A tyrosine on one strand of this bacterial ferredoxin presents an aromatic ring for packing and a hydroxyl for hydrogen bonding. Around it lies a largely hydrophobic surface, bordered by charged loops and an exposed strand edge. The binder is a 65-residue minibinder with a short strand and two helices.

The target sequence: MDNDPFQSLVKKLKIKPGVKHIFLCADQRRAKCCSYEDGMKSWDYLKNRTAELVREEKINVLRTKANCLRFCFKGPIIVIYPDAVWYHSCTPVVIEKILERHIKQGKVVKEYEINLRFLGKK

The starting binder: GSYYIDVSEMSDEQLEDLIDFLQRFLNMVRRNRDKISPEMLKAYEAAIEADMEFFRAELERRRNQ

Predicted structure:
């Protein structure tokens, strides 16, 4: 009932054209993409920094900690909607780059971008 | 440089969990459509559905052998 991870964030932040939603995945069950400690460091950083951006710079950005997305490589993983851009190795340093470049300037941080492919793209 | 993930190497369980996550996100967006503009609703729906279709296509390919 009140376990929808998205509802409270939507209510707190106005949804406007251009607003982006950041999902952070820190696999906590089977995948070995990062330790629980490292995942929580990244989540705490993301949570606090996005709150500061909203409060101090009036940037409309949403964030949610997702349960395991099962990428077993190079966690923590971020995906941003509606842009549908996926990022690997999302330590606090990388998160700051994403917030500064992608969220504030609209520029994908290509050195950490994940490109999803089907085998032998045709 | 970019990092590449070949979806053909992902397990059925990985693909199913991603699709389920995206479906739950899509459901949440739709439940809250009165709080977002029609343009934002369309943008979120299109992006979420495209990602789900991408992952579903791989599962369907495996099941049609």
């Amino acid at each position: 009932m009140d376990n929808d991870p998205f509802q409270s964030l939507v209510k707190k932040l106005k949804i406007k054209p251009g607003v982006k939603h950041i999902f952070l995945c820190a696999d906590q069950r089977r995948a070995k993409c990062c330790s629980y400690e490292d995942g929580m460091k990244s989540w705490d950083y993301l949570k606090n920094r996005t709150a500061e951006l909203v409060r101090e710079e009036k940037i409309n950005v949403l964030r949610t900690k997702a349960n395991c997305l099962r990428f077993c490589f190079k966690g923590p993983i971020i995906v941003i909607y509606p842009d549908a851009v996926w990022y690997h190795s999302c330590t606090p340093v990388v998160i700051e780059k994403i917030l500064e470049r992608h969220i504030k300037q609209g520029k994908v941080v290509k050195e950490y971008e994940i490109n999803l492919r089907f085998l032998g793209k045709k | 440089g970019s990092y590449y993930i070949d979806v053909s190497e992902m397990s059925d369980e990985q693909l199913e969990d991603l699709i389920d996550f995206l479906q739950r996100f899509l459901n949440m967006v739709r439940r809250n459509r009165d709080k977002i503009s029609p343009e934002m609703l369309k943008a979120y729906e299109a992006a979420i559905e495209a990602d789900m279709e991408f992952f579903r296509a791989e599962l369907e390919r495996r099941r049609n052998q």

Every structure and effect described here comes from a computer's assessment of the interface, and none is measured. Each candidate is compared with the parent sequence, the best design so far, which stays in place unless a candidate beats it. Mutations are always in the binder, and the partners they touch belong to the target.

## Ser8 and Leu18

The binder's Ser8 has no steady partner, while Leu18, on the first helix, packs against the target's Leu69, Phe71 and Trp86. How do Ser8Asp and Leu18Ala alter recognition? Predicted recognition worsens, and no reliable pose emerges. Alanine probably leaves that hydrophobic patch underfilled, though the aspartate may contribute.

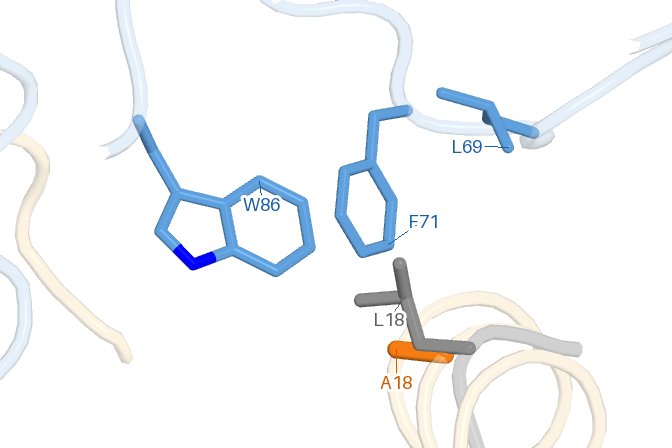
Leu18Ala beside Leu69, Phe71 and Trp86, with the old side chain gray, the new one orange and target residues blue. Dashes in these pictures mark polar contacts in a single prediction; a bond that most other predictions lack is treated as absent in the text.

## Glu13 and Ala47

Glu13 forms salt bridges with the target's Arg30 and Arg70, and Ala47, on the second helix, rests against Tyr81 and Pro82. Will the target be bound less tightly after Glu13Trp and Ala47Ile? Yes, less tightly in the prediction, with an uncertain pose. Tryptophan cannot pair charges with arginine, and isoleucine may crowd a close fit.

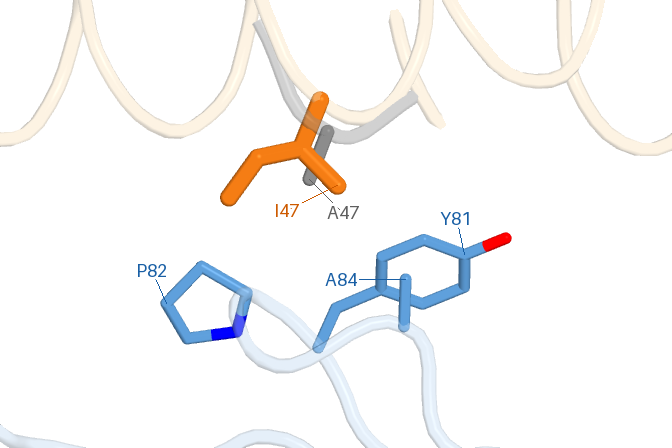
Ala47Ile laid onto the parent's pose, near the target's Tyr81, Pro82 and Ala84.

## Glu13 and Phe21

Along from the arginine-binding Glu13, the binder's Phe21 covers the target's Phe23, Ala66 and Leu69. Does the Glu13Arg, Phe21Tyr candidate bind less or more avidly? Less avidly, by prediction, and its placement is unclear. Repulsion between arginines or a hydroxyl on a greasy surface could be responsible.

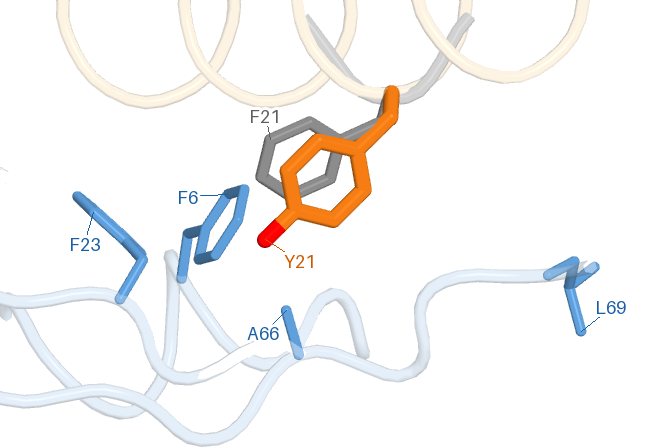
Phe21Tyr near the target's Phe6, Phe23, Ala66 and Leu69.

## Ser2, Ser8 and Leu22

Ser2 hydrogen-bonds to the target's Asn115, Ser8 is free, and Leu22 packs against Tyr81. What do Ser2Gln, Ser8Phe and Leu22Glu do to recognition? It worsens in the model, which finds no dependable pose. Burying glutamate against an aromatic ring is a plausible cost, although the mutations are not separated.

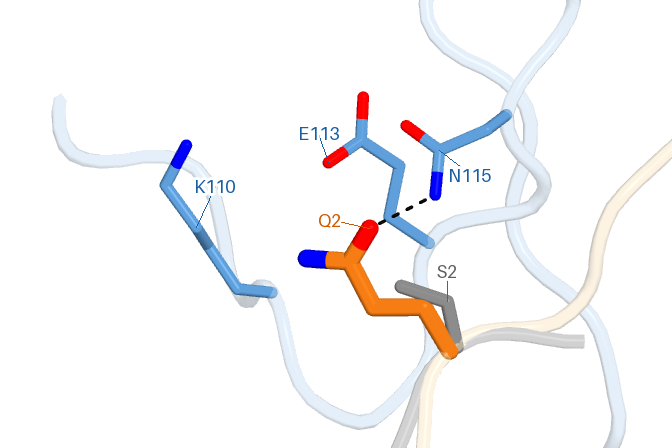
Ser2Gln near the target's Lys110, Glu113 and Asn115.

## Ile5 and Met28

Ile5, on the binder's strand, packs against the target's Phe71, Ile114 and Leu116 and pairs its backbone with Asn115 and Arg117. Met28 touches Phe6 and Val10. Is binding looser after Ile5Met and Met28His? No, it is predicted to be about equally tight. Met5 trades Ile114 for Phe73 and loses the Arg117 bond, while His28 adds Leu9, so gains may offset losses.

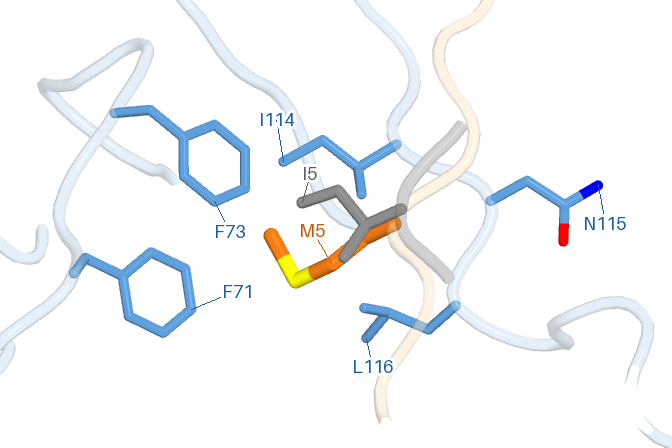
Ile5Met among the target's Phe71, Phe73, Ile114, Asn115 and Leu116.

## Ser8, Asp51 and Arg61

Asp51 hydrogen-bonds to the target's Tyr81, Arg61 leans on Phe118, and Ser8 lacks a partner. Would you expect Ser8Phe, Asp51Val and Arg61Val to bind less or more avidly? Far less avidly, the model says, with no trustworthy pose. Valine's inability to accept the tyrosine's hydrogen bond is one possible cause.

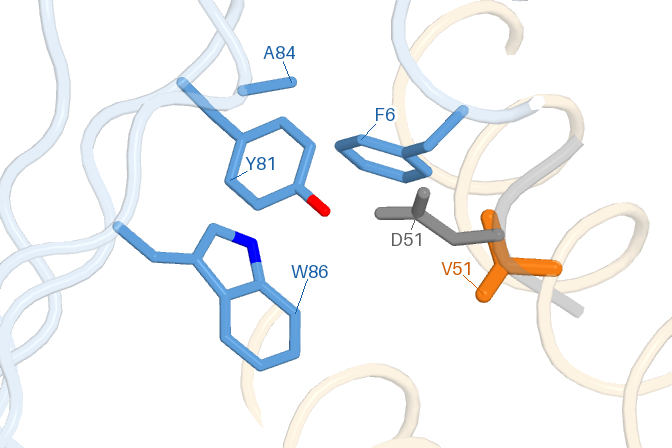
Asp51Val near the target's Tyr81, Ala84 and Trp86.

## Phe21 and Arg61

Phe21 spans the target's Phe23, Ala66 and Leu69, and Arg61 touches Phe118. How do Phe21Ile and Arg61Leu affect recognition? Predicted recognition is essentially unchanged. Ile21 keeps only Leu69 and Leu61 has no steady contact, suggesting that neither original side chain is indispensable. A new backbone bond from the binder's Gly1 to Glu111 may compensate.

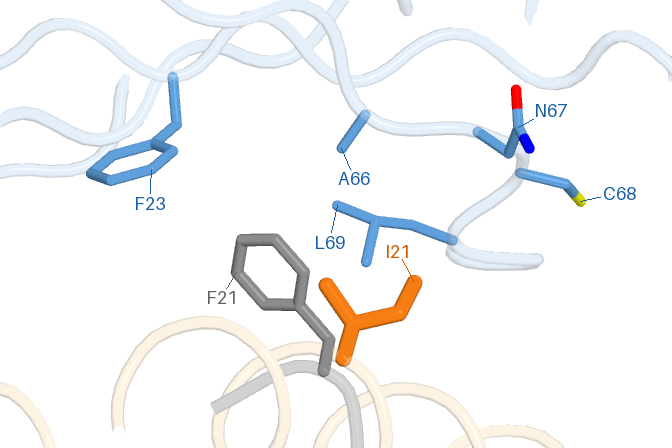
Phe21Ile near the target's Phe23, Ala66 and Leu69.

## Ser2, Tyr3 and Phe25

Ser2 bonds to the target's Asn115, and Tyr3 lies against Lys74 and His88 while pairing its backbone with Glu113 and Asn115. Phe25 sits among Phe6, His21, Phe23 and Tyr81. Will Ser2Ala, Tyr3Glu and Phe25Tyr loosen the grip? No, the predicted grip is far tighter, and this candidate becomes the parent sequence.

Ala2 only grazes the target, but Glu3 keeps the strand pairing and adds a salt bridge to Lys74. Tyr25 retains its packing and hydrogen-bonds to His21, while the binder's Gly1 gains backbone bonds to His88 and Glu111. Adding polar bonds while preserving packing probably helps, though no mutation can take sole credit.

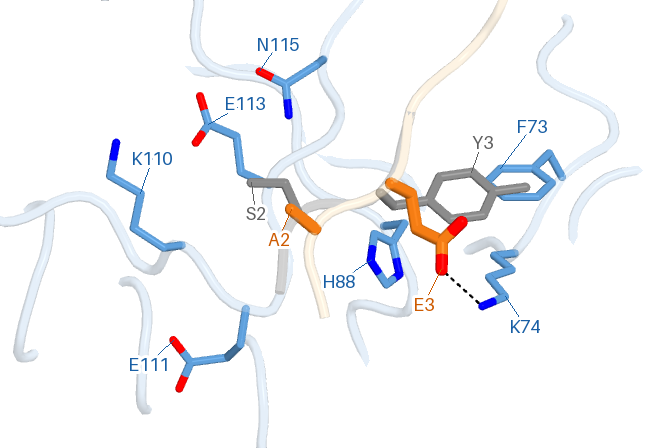
Tyr3Glu and Ser2Ala near the target's Phe73, Lys74, His88, Glu111, Glu113 and Asn115.

## Asp6 and Leu18

Asp6 hydrogen-bonds to the backbone of the target's Leu119, and Leu18 packs on Leu69 and Phe71. Do Asp6Asn and Leu18Arg make the binder less or more avid? Much less avid in the prediction, with the pose unresolved. A charge on the hydrophobic patch is the likelier culprit.

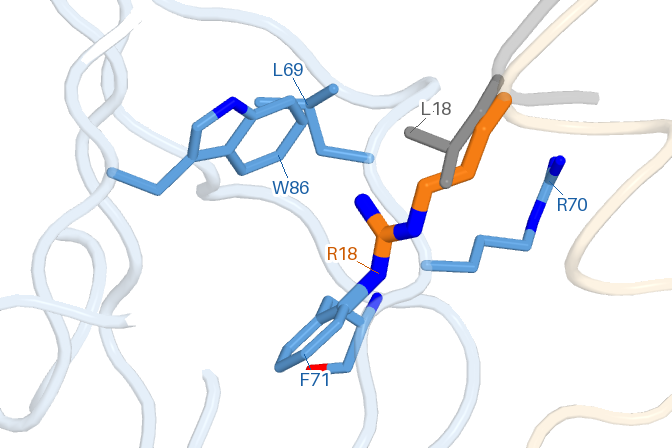
Leu18Arg near the target's Leu69, Arg70, Phe71 and Trp86.

## Tyr4 and Ile48

Tyr4 lies over the target's Asn115 and Arg117, and Ile48 against Tyr81. How does recognition respond to Tyr4Phe and Ile48Val? It worsens in the model. Both keep their partners, and Phe4 adds Leu119, but the binder's Tyr44 loses a hydrogen bond to the Tyr81 backbone. The smaller valine may let the helix shift.

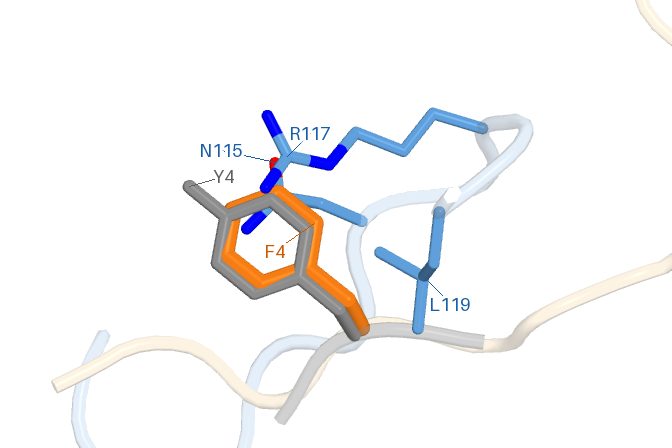
Tyr4Phe beside the target's Asn115, Arg117 and Leu119.

## Ala2, Gln14 and Leu22

Ala2 skims the target, Gln14 hydrogen-bonds to the backbone of Arg70, and Leu22 packs on Tyr81. Will binding be weaker after Ala2Arg, Gln14Tyr and Leu22Gly? Yes, it is predicted to be much weaker. Arg2 makes little contact, Tyr14 turns to Phe71 and Phe73, and Gly22 leaves Tyr81. The binder's Gly1 and Val7 also lose backbone bonds. Glycine may cost both packing and helix stability.

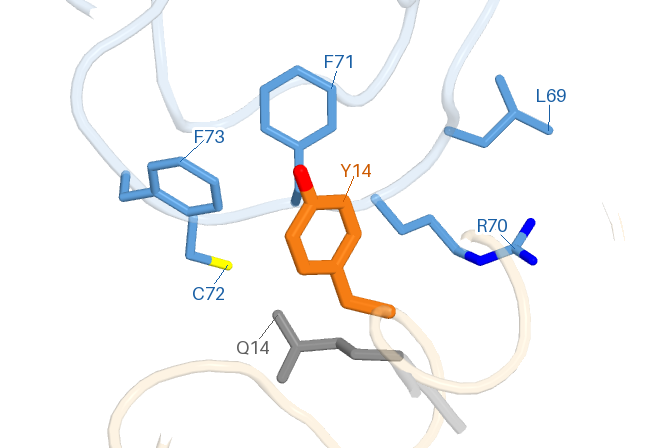
Gln14Tyr near the target's Arg70, Phe71 and Phe73.

## Ala2, Asp6 and Leu18

Ala2 makes only glancing contacts, Asp6 holds the backbone of the target's Leu119, and Leu18 covers Leu69 and Phe71. Is the Ala2Leu, Asp6Gln, Leu18Ile candidate less or more avid? About equally avid, as modelled. Leu2 and Gln6 scarcely touch the target and some amino-terminal backbone bonds disappear, but Ile18 keeps both partners. A similarly sized hydrophobe seems sufficient there.

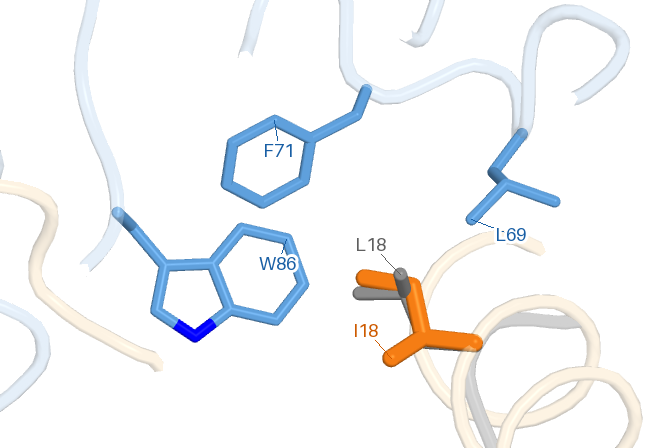
Leu18Ile against the target's Leu69, Phe71 and Trp86.

## Ala47 and Asp51

Ala47 rests on the target's Tyr81 and Pro82, and Asp51 now hydrogen-bonds to both Tyr81 and Trp86. How do Ala47Gly and Asp51Pro change recognition? Predicted recognition worsens sharply, leaving no credible pose. Glycine and proline both tend to destabilize helices, and proline also removes the hydrogen-bonding carboxylate.

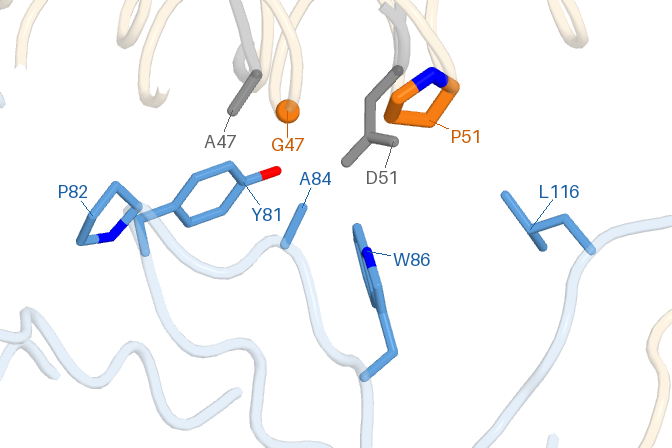
Ala47Gly and Asp51Pro near the target's Tyr81, Pro82 and Trp86.

## Gly1 and Phe54

Gly1 bonds through its backbone to the target's His88 and Glu111, while Phe54 packs on Leu116 and Arg117. Will the target be held less tightly after Gly1Ser and Phe54Leu? No, more tightly by prediction, and both mutations join the parent sequence. Ser1 preserves the bonds. Leu54 keeps Leu116, and the binder's Val7 now packs on Arg117, so the smaller side chain may let the strand settle.

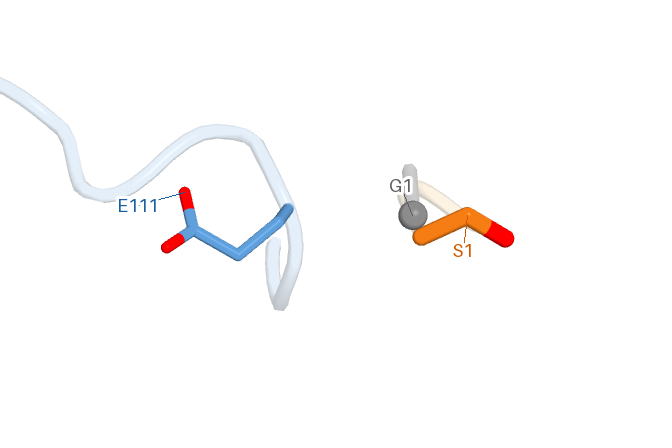
Gly1Ser beside the target's Glu111.

## Lys35, Ser37 and Asp51

Lys35 bonds to the backbone of the target's Val10, both Lys35 and Ser37 make backbone bonds with Ile15, and Asp51 engages Tyr81 and Trp86. Do Lys35Leu, Ser37Asn and Asp51Arg give less or more avid binding? The model predicts far less. Leu35 and Asn37 lose those bonds, and Arg51 turns toward the Ala84 backbone and Leu116. Losing polar anchors at separate sites probably explains the drop.

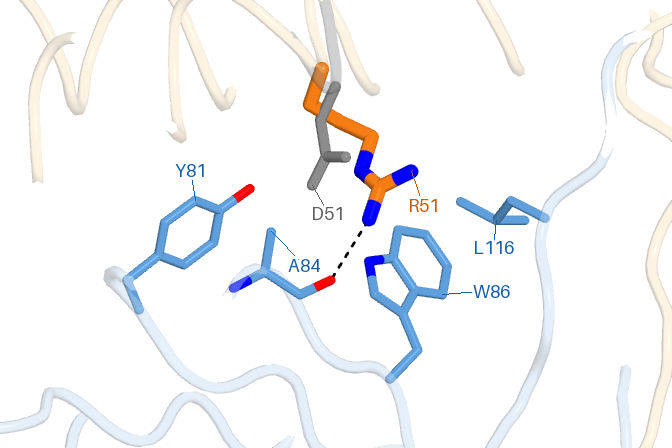
Asp51Arg among the target's Tyr81, Ala84, Trp86 and Leu116.

## Val29 and Met40

Val29 has no steady partner, while Met40 lies along the target's Ile15, Pro17, Gly18, Val19 and Pro82. What happens to recognition with Val29Leu and Met40Gln? Little changes in the prediction. Leu29 merely brushes Ile15, and Gln40 exchanges some packing for hydrogen bonds to the Lys16 and Val19 backbones, apparently an even trade.

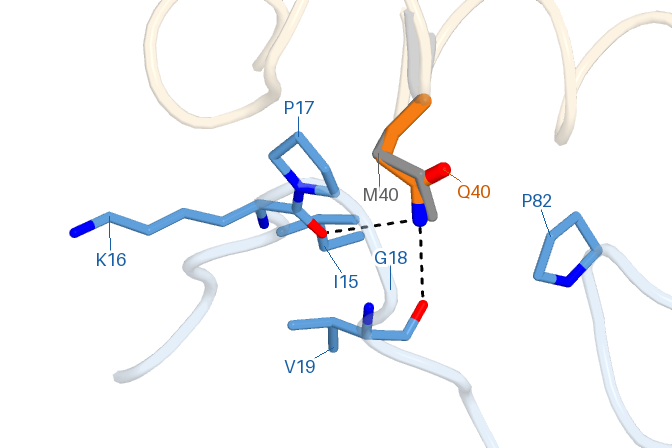
Met40Gln near the target's Ile15, Lys16, Pro17, Val19 and Pro82.

## Tyr4 and Ser37

Tyr4 rests on the target's Asn115. Ser37, between the helices, bonds with the Ile15 backbone and touches Pro17. Is binding less tight after Tyr4Val and Ser37Asp? No, it is predicted to be tighter, and this candidate is the new parent sequence. Val4 hardly touches the target, while Asp37 keeps the serine's contacts and adds packing on Lys16. Valine's preference for strands or aspartate's charge near lysine could help, although no salt bridge appears there.

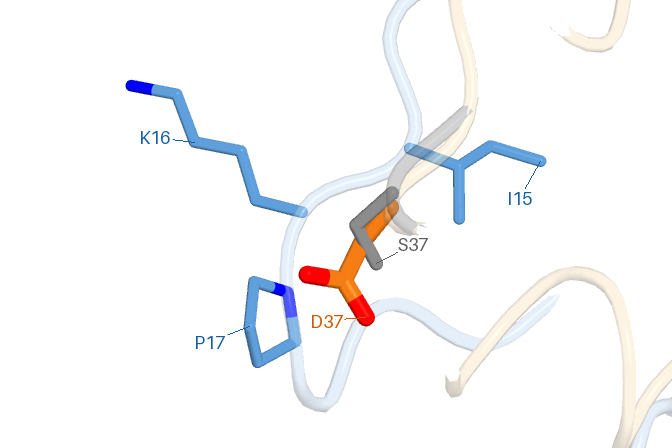
Ser37Asp beside the target's Ile15, Lys16 and Pro17.

## Ala2 and Tyr25

Ala2 sits lightly on the target, and Tyr25 packs among Phe6, His21, Phe23 and Tyr81, hydrogen-bonding to the histidine. Will Ala2Met with Tyr25Lys bind less or more avidly? Far less avidly, according to the model. Met2 gains contacts with Glu111 and Glu113, but Lys25 keeps only Phe23, and the binder's Met28 leaves Phe6 and Val10. A flexible, charged chain is probably a poor substitute for the ring.

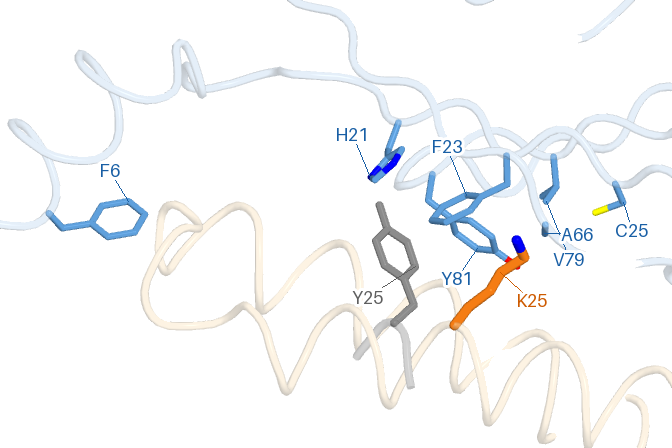
Tyr25Lys among the target's Phe6, His21, Phe23 and Tyr81.

## Glu3 and Gln14

Glu3 forms a salt bridge with the target's Lys74, and Gln14 bonds to the Arg70 backbone. How do Glu3Gln and Gln14Arg alter recognition? Predicted recognition stays about the same. Both of those interactions vanish, though Gln3 retains its strand pairing and Arg14 still packs on Arg70. The salt bridge therefore seems unlikely to explain the earlier large gain by itself.

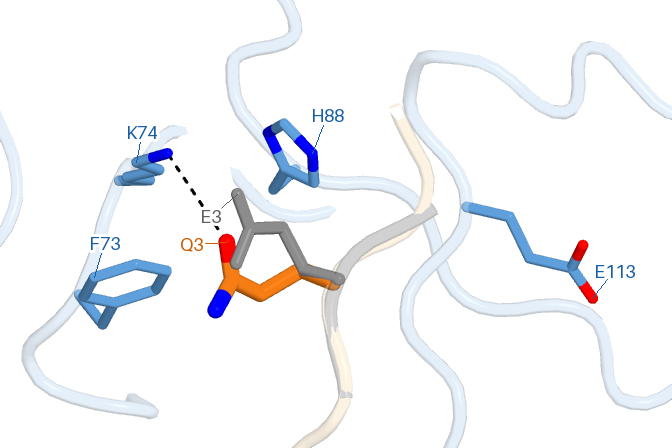
Glu3Gln near the target's Phe73, Lys74, His88 and Glu113.

## What this target wants

The best design carries Gly1Ser, Ser2Ala, Tyr3Glu, Tyr4Val, Phe25Tyr, Ser37Asp and Phe54Leu. It has a confidently modelled interface and is predicted to bind far better than the starting binder.

Its sequence: SAEVIDVSEMSDEQLEDLIDFLQRYLNMVRRNRDKIDPEMLKAYEAAIEADMELFRAELERRRNQ

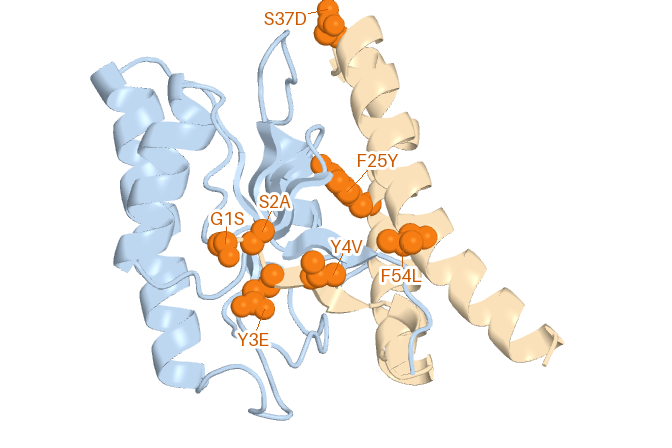
The final complex, with the target pale blue, the binder pale orange and side chains that differ from the start as orange spheres.

The predictions favor a binder strand that pairs, through positions 3, 5 and 7, with the backbone of the target's Glu113, Asn115 and Arg117. Along the binder's first helix, they favor medium-sized hydrophobes at 18 and 22, and a tyrosine at 25 that fills the aromatic cluster and reaches the target's His21. Glu13 and Asp17 on that helix supply negative charge opposite the target's Arg30 and Arg70.

The binder's Lys35 and Asp37 hold the target's backbone around Ile15. On the second helix, Tyr44, a small Ala47 and Ile48 surround the target's Tyr81, while Asp51 hydrogen-bonds to it and to Trp86. Every candidate replacing that aspartate fares far worse in the model, though always with other mutations present. Binder positions 3, 5, 14, 21, 28, 40 and 61 accept at least some substitutions.

The predictions argue against charges at binder positions 18, 22 and 25, against giving up the acids at 13 and 51, and against glycine or proline within the helices.